# Designing a minibinder for a halobacterial thioredoxin

The target is thiol reductase thioredoxin from Halobacteria.

Target sequence: MAVTIKDFYADWCGPCKSQEQILEELEAEYDGVEFERIDVDERQEIANEYQVRSLPTLIVENDEGIVDRFVGVTQADDLTDAFEKAQAGAEA

Starting binder: MNASDRRQFRRDFRDFQRAFRAGELELALEAVRQLKFMLDKSDPEYAFIQMLKEMVERLIEAARQ

Co-folded model of the target and the binder:
Amino acid sequence: MAVTIKDFYADWCGPCKSQEQILEELEAEYDGVEFERIDVDERQEIANEYQVRSLPTLIVENDEGIVDRFVGVTQADDLTDAFEKAQAGAEA
Amino acid sequence: MNASDRRQFRRDFRDFQRAFRAGELELALEAVRQLKFMLDKSDPEYAFIQMLKEMVERLIEAARQ
Repeated sequence: MAVTIKDFYADWCGPCKSQEQILEELEAEYDGVEFERIDVDERQEIANEYQVRSLPTLIVENDEGIVDRFVGVTQADDLTDAFEKAQAGAEA
Repeated sequence: MNASDRRQFRRDFRDFQRAFRAGELELALEAVRQLKFMLDKSDPEYAFIQMLKEMVERLIEAARQ
């Protein structure tokens, strides 16, 4: 399945910079996932659509919908587990 | 807003108070921006949090004099 991770951030969000570094390293080493960065001050409608209420928030999704949602700085191991679940399909 | 969001809002508001009382105005601004992000315009707290944000912004500007 096609898998996307959405990183919801803002320039005023200090912890979001830590999350960005984790994602940059993961993107360099992990294929098959599209990494999308969403500035909530520029794209408020997308943050509302995904009901993002706190930053950073990461949403892992595939063709069937949202697979995982993480609030707060999330480490690479949890993210790769979510990627593998999303790539395998939403078998639950 | 669910109960978990309410608890997070209360924690974040205490962080704002702590930063503001310590005179750490840039941290207070970050905290109040996080609070405002948790709210939509229909929430009763929205106008109050917006007022706090504007107050901190004015204090930061004044401190740069």

All structures and binding outcomes here are computed predictions, not experimental measurements.

## The binder's second helix

Problem 1. The starting binder has no reliable placement on the target, so its contacts are unknown. What do M38A in helix 2 and E61A in helix 3 do?

Solution. They are predicted to strengthen binding greatly, and this design becomes the baseline. A38 grazes target R53, while A61 makes no stable contact. Removing methionine's bulk may let helix 2 settle against the target, though neither substitution is tested alone.

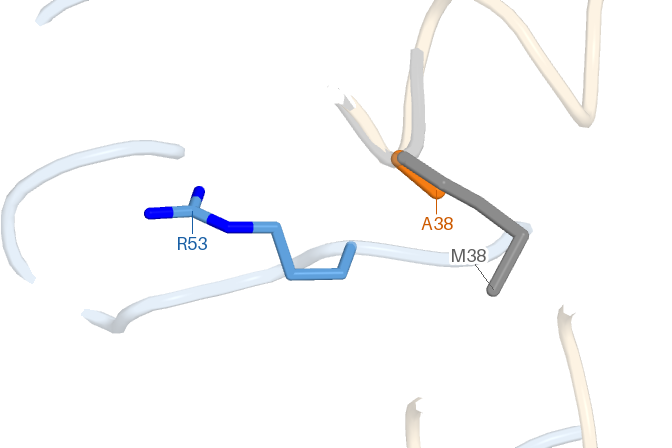
M38A beside target R53, with the old side chain gray, the new one orange and the target blue. The close-ups each come from a single predicted structure, whose polar contacts are dashed; only those that persist from model to model count as bonds in the text.

Problem 2. Binder E30 hydrogen-bonds to the backbone of target G14, and binder F37 lies against target W12, V40 and V52 through L55. How do E30Q and F37L fare?

Solution. Predicted binding weakens sharply, and the baseline stands. The binder has no dependable placement. Leucine may fill this largely hydrophobic patch less well than an aromatic ring, but E30Q could also contribute.

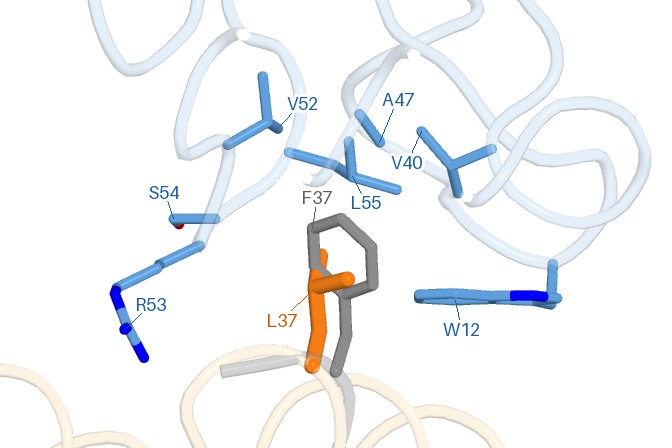
F37L among target W12, V40, A47 and V52 through L55.

Problem 3. Binder R33 rests on target W12, and binder E30 retains its backbone hydrogen bond. What follows from E30N with R33G?

Solution. The pair is predicted to strengthen binding greatly and is carried forward. N30 meets target P15, and G33 only brushes target W12. Binder L29 and K53 now reach that tryptophan and F37 adds target A47, while binder D5 stops packing against target R53. Together, the shorter residues probably let the helices close around the tryptophan.

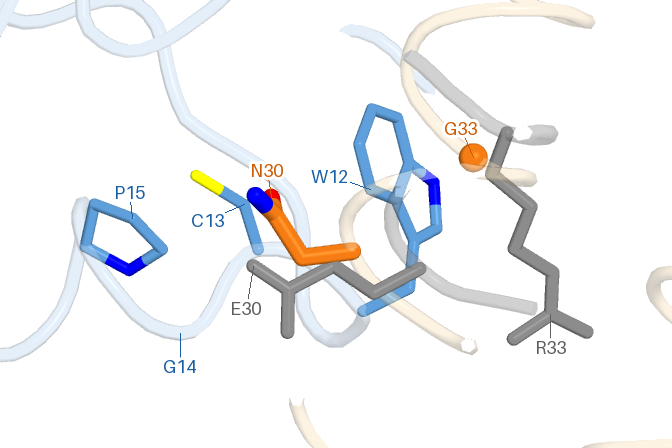
E30N and R33G near target W12 through P15.

## Around target W12

Problem 4. Binder L29, F37 and K53 all press on target W12, which G33 skims. What happens with L29A, G33A, F37L and K53R?

Solution. Binding is predicted to weaken greatly, so none is kept. No reliable arrangement emerges. Trimming positions 29 and 37 may uncover the tryptophan, and a methyl at 33 may crowd it, but the effects cannot be separated.

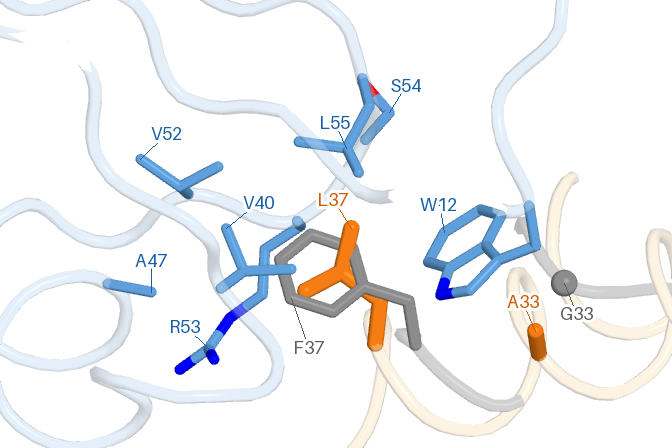
F37L and G33A with target W12, V40, A47 and V52 through L55.

Problem 5. Binder Q34 touches target W12 and L55 and hydrogen-bonds to the latter's backbone. Binder K53 also touches the tryptophan. What do Q34V and K53M do?

Solution. They greatly weaken predicted binding and are dropped. The binder's placement becomes uncertain. Valine's side chain cannot form glutamine's hydrogen bond, a plausible cause, although K53M may share the blame.

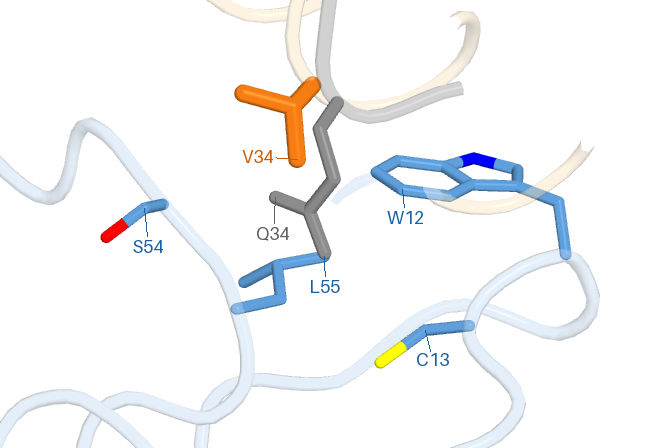
Q34V beside target W12, C13, S54 and L55.

Problem 6. Binder K36 has no lasting contact with the target. Does K36R matter?

Solution. Predicted binding is essentially unchanged, and the baseline keeps lysine. Arginine preserves the charge and likewise finds no stable partner.

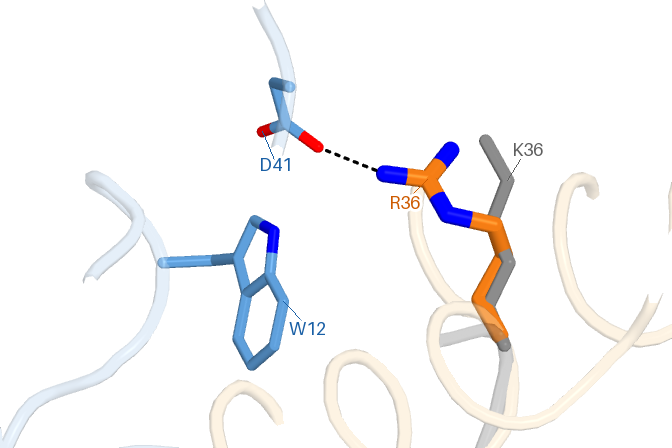
K36R with target W12 and D41.

Problem 7. Binder L29 and K53 both lie against target W12. How does the design respond to L29Y and K53I?

Solution. Modelled binding becomes far weaker, and the baseline stays. Y29 still meets the tryptophan, but I53 does not. Branched isoleucine may lack lysine's reach, or the larger tyrosine may fit awkwardly.

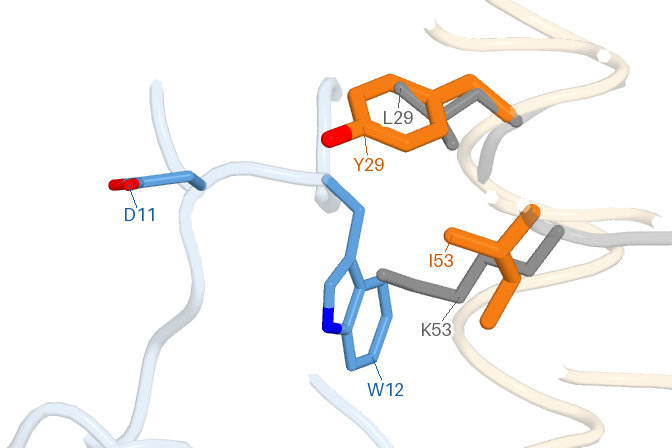
L29Y and K53I near target D11 and W12.

Problem 8. Binder L29 contacts target W12, N30 contacts target P15, F37 covers the hydrophobic patch, and A38 grazes target R53. What comes of L29I, N30F, F37L and A38I?

Solution. The set is predicted to weaken binding greatly and is discarded. I29 and I38 keep their predecessors' contacts, F30 spans target W12, C13 and P15, and binder D5 and Q8 gain a salt bridge and a backbone hydrogen bond, respectively, to target R53. However, L37 loses target A47 and V52, and Q34 stops packing against target L55. The new contacts apparently cannot make up for a poorer fit at the patch.

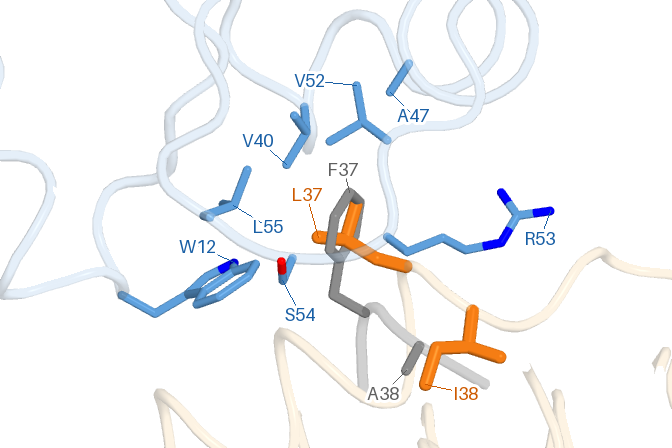
F37L and A38I among target W12, V40, A47 and V52 through L55.

## Helix 3 and neighbouring positions

Problem 9. Binder K53 leans on target W12, whereas L27, Q50 and A62 have no stable target contacts. What is the effect of L27E, Q50L, K53F and A62I?

Solution. Predicted binding strengthens, and all four enter the baseline. Of these, only F53 consistently touches the target, again at W12. An aromatic ring plausibly suits tryptophan better than flexible, charged lysine, though the other substitutions may help indirectly.

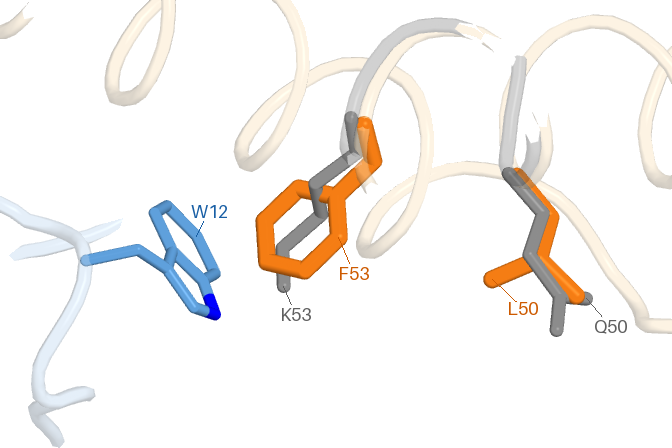
K53F and Q50L with target W12.

Problem 10. Binder K41, in a loop, brushes target Q44, and F53 rests on target W12. What do K41N and F53L bring?

Solution. They are predicted to weaken binding sharply and are not retained. N41 gains a hydrogen bond to target Q44, but binder positions 53 and 29 both lose the tryptophan. That packing is probably worth more than a peripheral hydrogen bond competing with water.

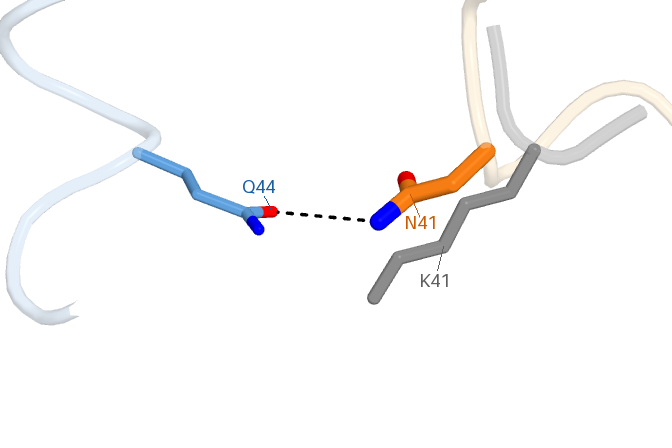
K41N beside target Q44.

Problem 11. Binder L35, in helix 2, makes no consistent target contact. What does L35I do?

Solution. This substitution is predicted to strengthen binding and joins the baseline. I35 also lacks a stable target partner, so the contacts do not explain the gain. Packing within the binder may change.

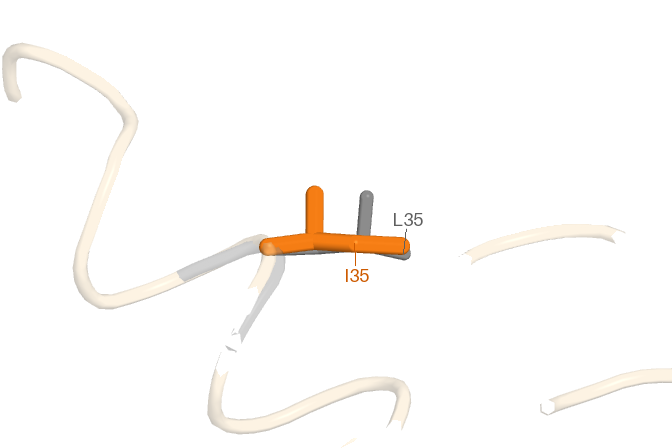
L35I, with no target residue close enough to show.

## Near target P15, D41 and R53

Problem 12. Binder D5 grazes target R53, N30 sits against target P15, K36 brushes target D41, and E54 has no regular target partner. How do D5E, N30H, K36R and E54D fare?

Solution. Predicted binding is much weaker, leaving the baseline in place. H30 touches target W12, C13 and P15, R36 forms a salt bridge with target D41, and Q34 adds target S54, while E5 loses its light contact. These changes offer no clear explanation. Histidine may fit poorly, or aspartate may destabilize helix 3.

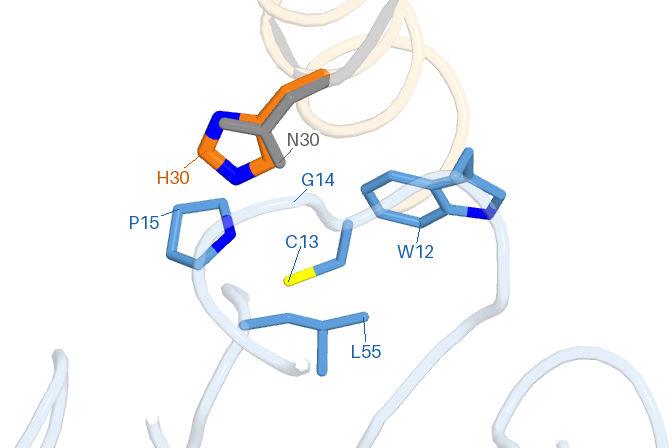
N30H with target W12 through P15 and L55.

Problem 13. Binder D5 lightly touches target R53, and F53 lies on target W12. What happens with D5E and F53K?

Solution. The pair is predicted to weaken binding and is set aside. E5 has no stable contact, while binder K53 still reaches the tryptophan. This fits a preference for an aromatic ring at 53, without isolating it.

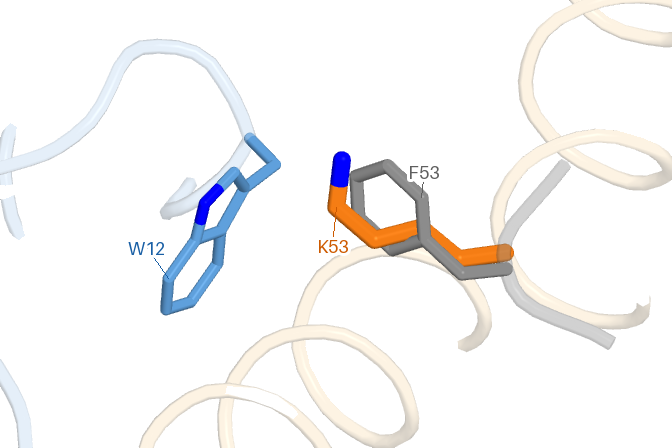
F53K beside target W12.

Problem 14. Binder D5 and K36 only skim target R53 and D41, respectively. What do D5E and K36R do together?

Solution. Predicted binding stays about level, and neither is adopted. Both form salt bridges with those partners, perhaps gaining little because charged groups must shed water to pair. The result points to N30H or E54D as the liability in trial 12, and to F53K in trial 13.

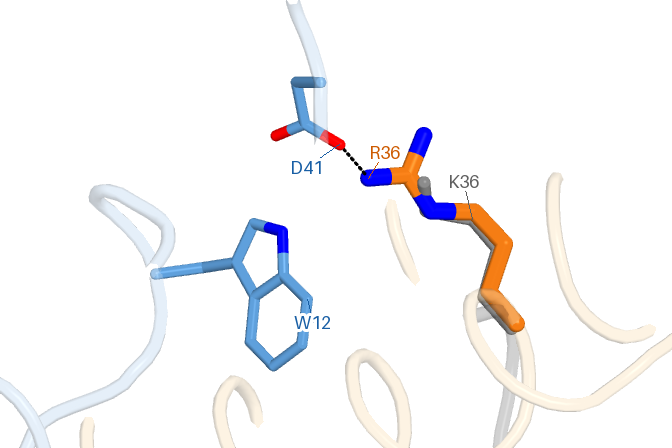
K36R near target W12 and D41.

Problem 15. Binder D5 and K36 retain those light contacts, N30 meets target P15, and Q34 engages target W12 and L55. What follows from D5W, N30T, Q34N and K36Y?

Solution. Binding is predicted to weaken greatly, and the baseline holds. W5 lies against target R53, T30 keeps target P15 and hydrogen-bonds to the target G14 backbone, and Y36 has no stable contact. N34 preserves the backbone hydrogen bond but packs against target W12 and S54, no longer L55. Its shorter reach may shift helix 2, although the other substitutions could matter.

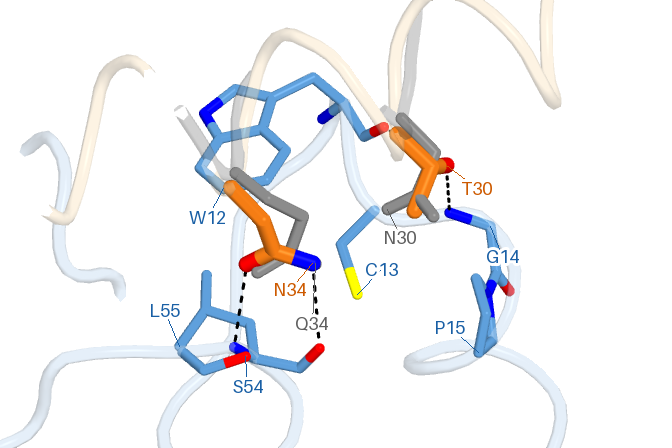
Q34N and N30T with target W12 through P15, S54 and L55.

Problem 16. From the same baseline contacts, what do D5T, N30R, Q34R and K36H produce?

Solution. They greatly weaken modelled binding and are rejected. No trustworthy placement remains. Long, charged arginines at 30 and 34 may overcrowd sites that accommodate neutral amides.

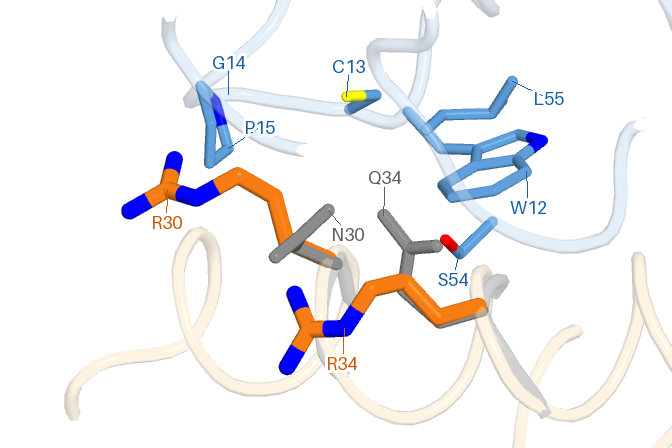
Q34R and N30R, overlaid on the baseline's pose, with target W12 through P15, S54 and L55.

## Helix 1 and the interface's surroundings

Problem 17. Neither binder Q17 in helix 1 nor binder A47 in helix 3 consistently touches the target. What do Q17E and A47P do?

Solution. Predicted binding weakens steeply, so both are dropped. Neither new residue gains a stable contact, and binder L29 and F53 lose target W12. Proline may distort helix 3 and displace them, though Q17E is not ruled out.

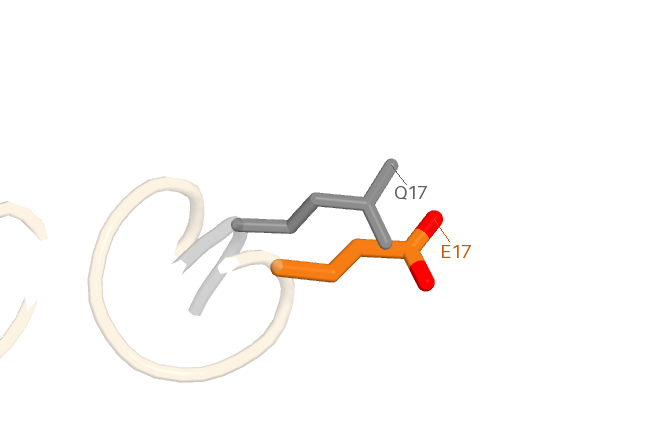
Q17E, with no target residue near enough to draw.

Problem 18. Binder R10 and A19, in helix 1, lack lasting target contacts. How do R10D and A19H fare?

Solution. Predicted binding hardly moves, and the baseline is retained. Neither new residue engages the target, which may explain why even a charge reversal is tolerated.

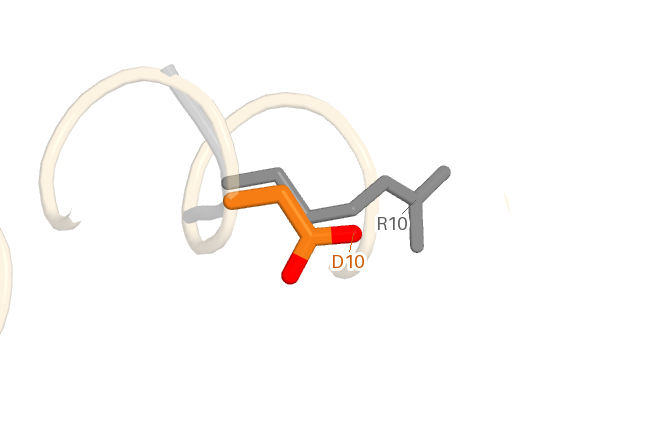
R10D, with no target residue in range.

Problem 19. Binder F9, also in helix 1, has no stable target partner. What does F9Y change?

Solution. It leaves predicted binding about the same and is not kept. The added hydroxyl finds no lasting contact on the target.

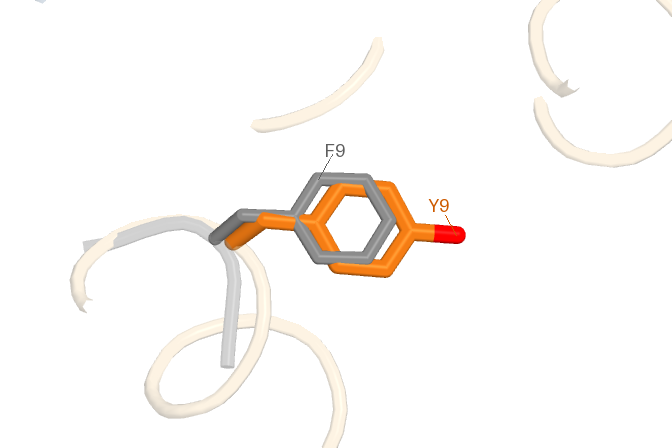
F9Y, with no target residue close enough to appear.

## What this target wants

The best design comes from trial 11 and is predicted to bind far more strongly than the start, with a confidently modelled interface. It carries L27E, E30N, R33G, L35I, M38A, Q50L, K53F, E61A and A62I.

Final binder: MNASDRRQFRRDFRDFQRAFRAGELEEALNAVGQIKFALDKSDPEYAFILMLFEMVERLIAIARQ

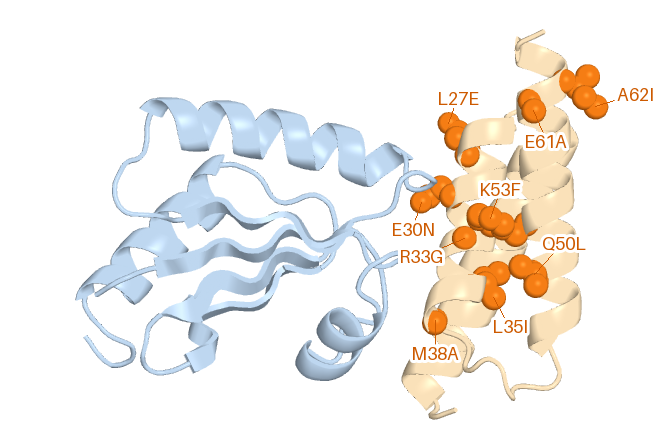
The final complex, with the target pale blue, the binder pale orange and side chains that differ from the start as orange spheres.

The predictions favor surrounding target W12 with binder L29, Q34, F37 and F53. Phenylalanine suits 37, where it also spans target V40, A47 and V52 through L55, and suits 53, where variants with leucine or isoleucine lose contact. Glutamine at 34 combines packing with a hydrogen bond to the target L55 backbone. Asparagine is favored at 30, against target P15, along with small residues at 33 and 38 and isoleucine at 35.

Most of these preferences are inferred from combined substitutions. With that caution, the predictions argue against shrinking binder position 37, replacing Q34, putting bulky residues at 30 or introducing proline into helix 3. They also give no support to trading the packing around target W12 and L55 for salt bridges or hydrogen bonds at the rim.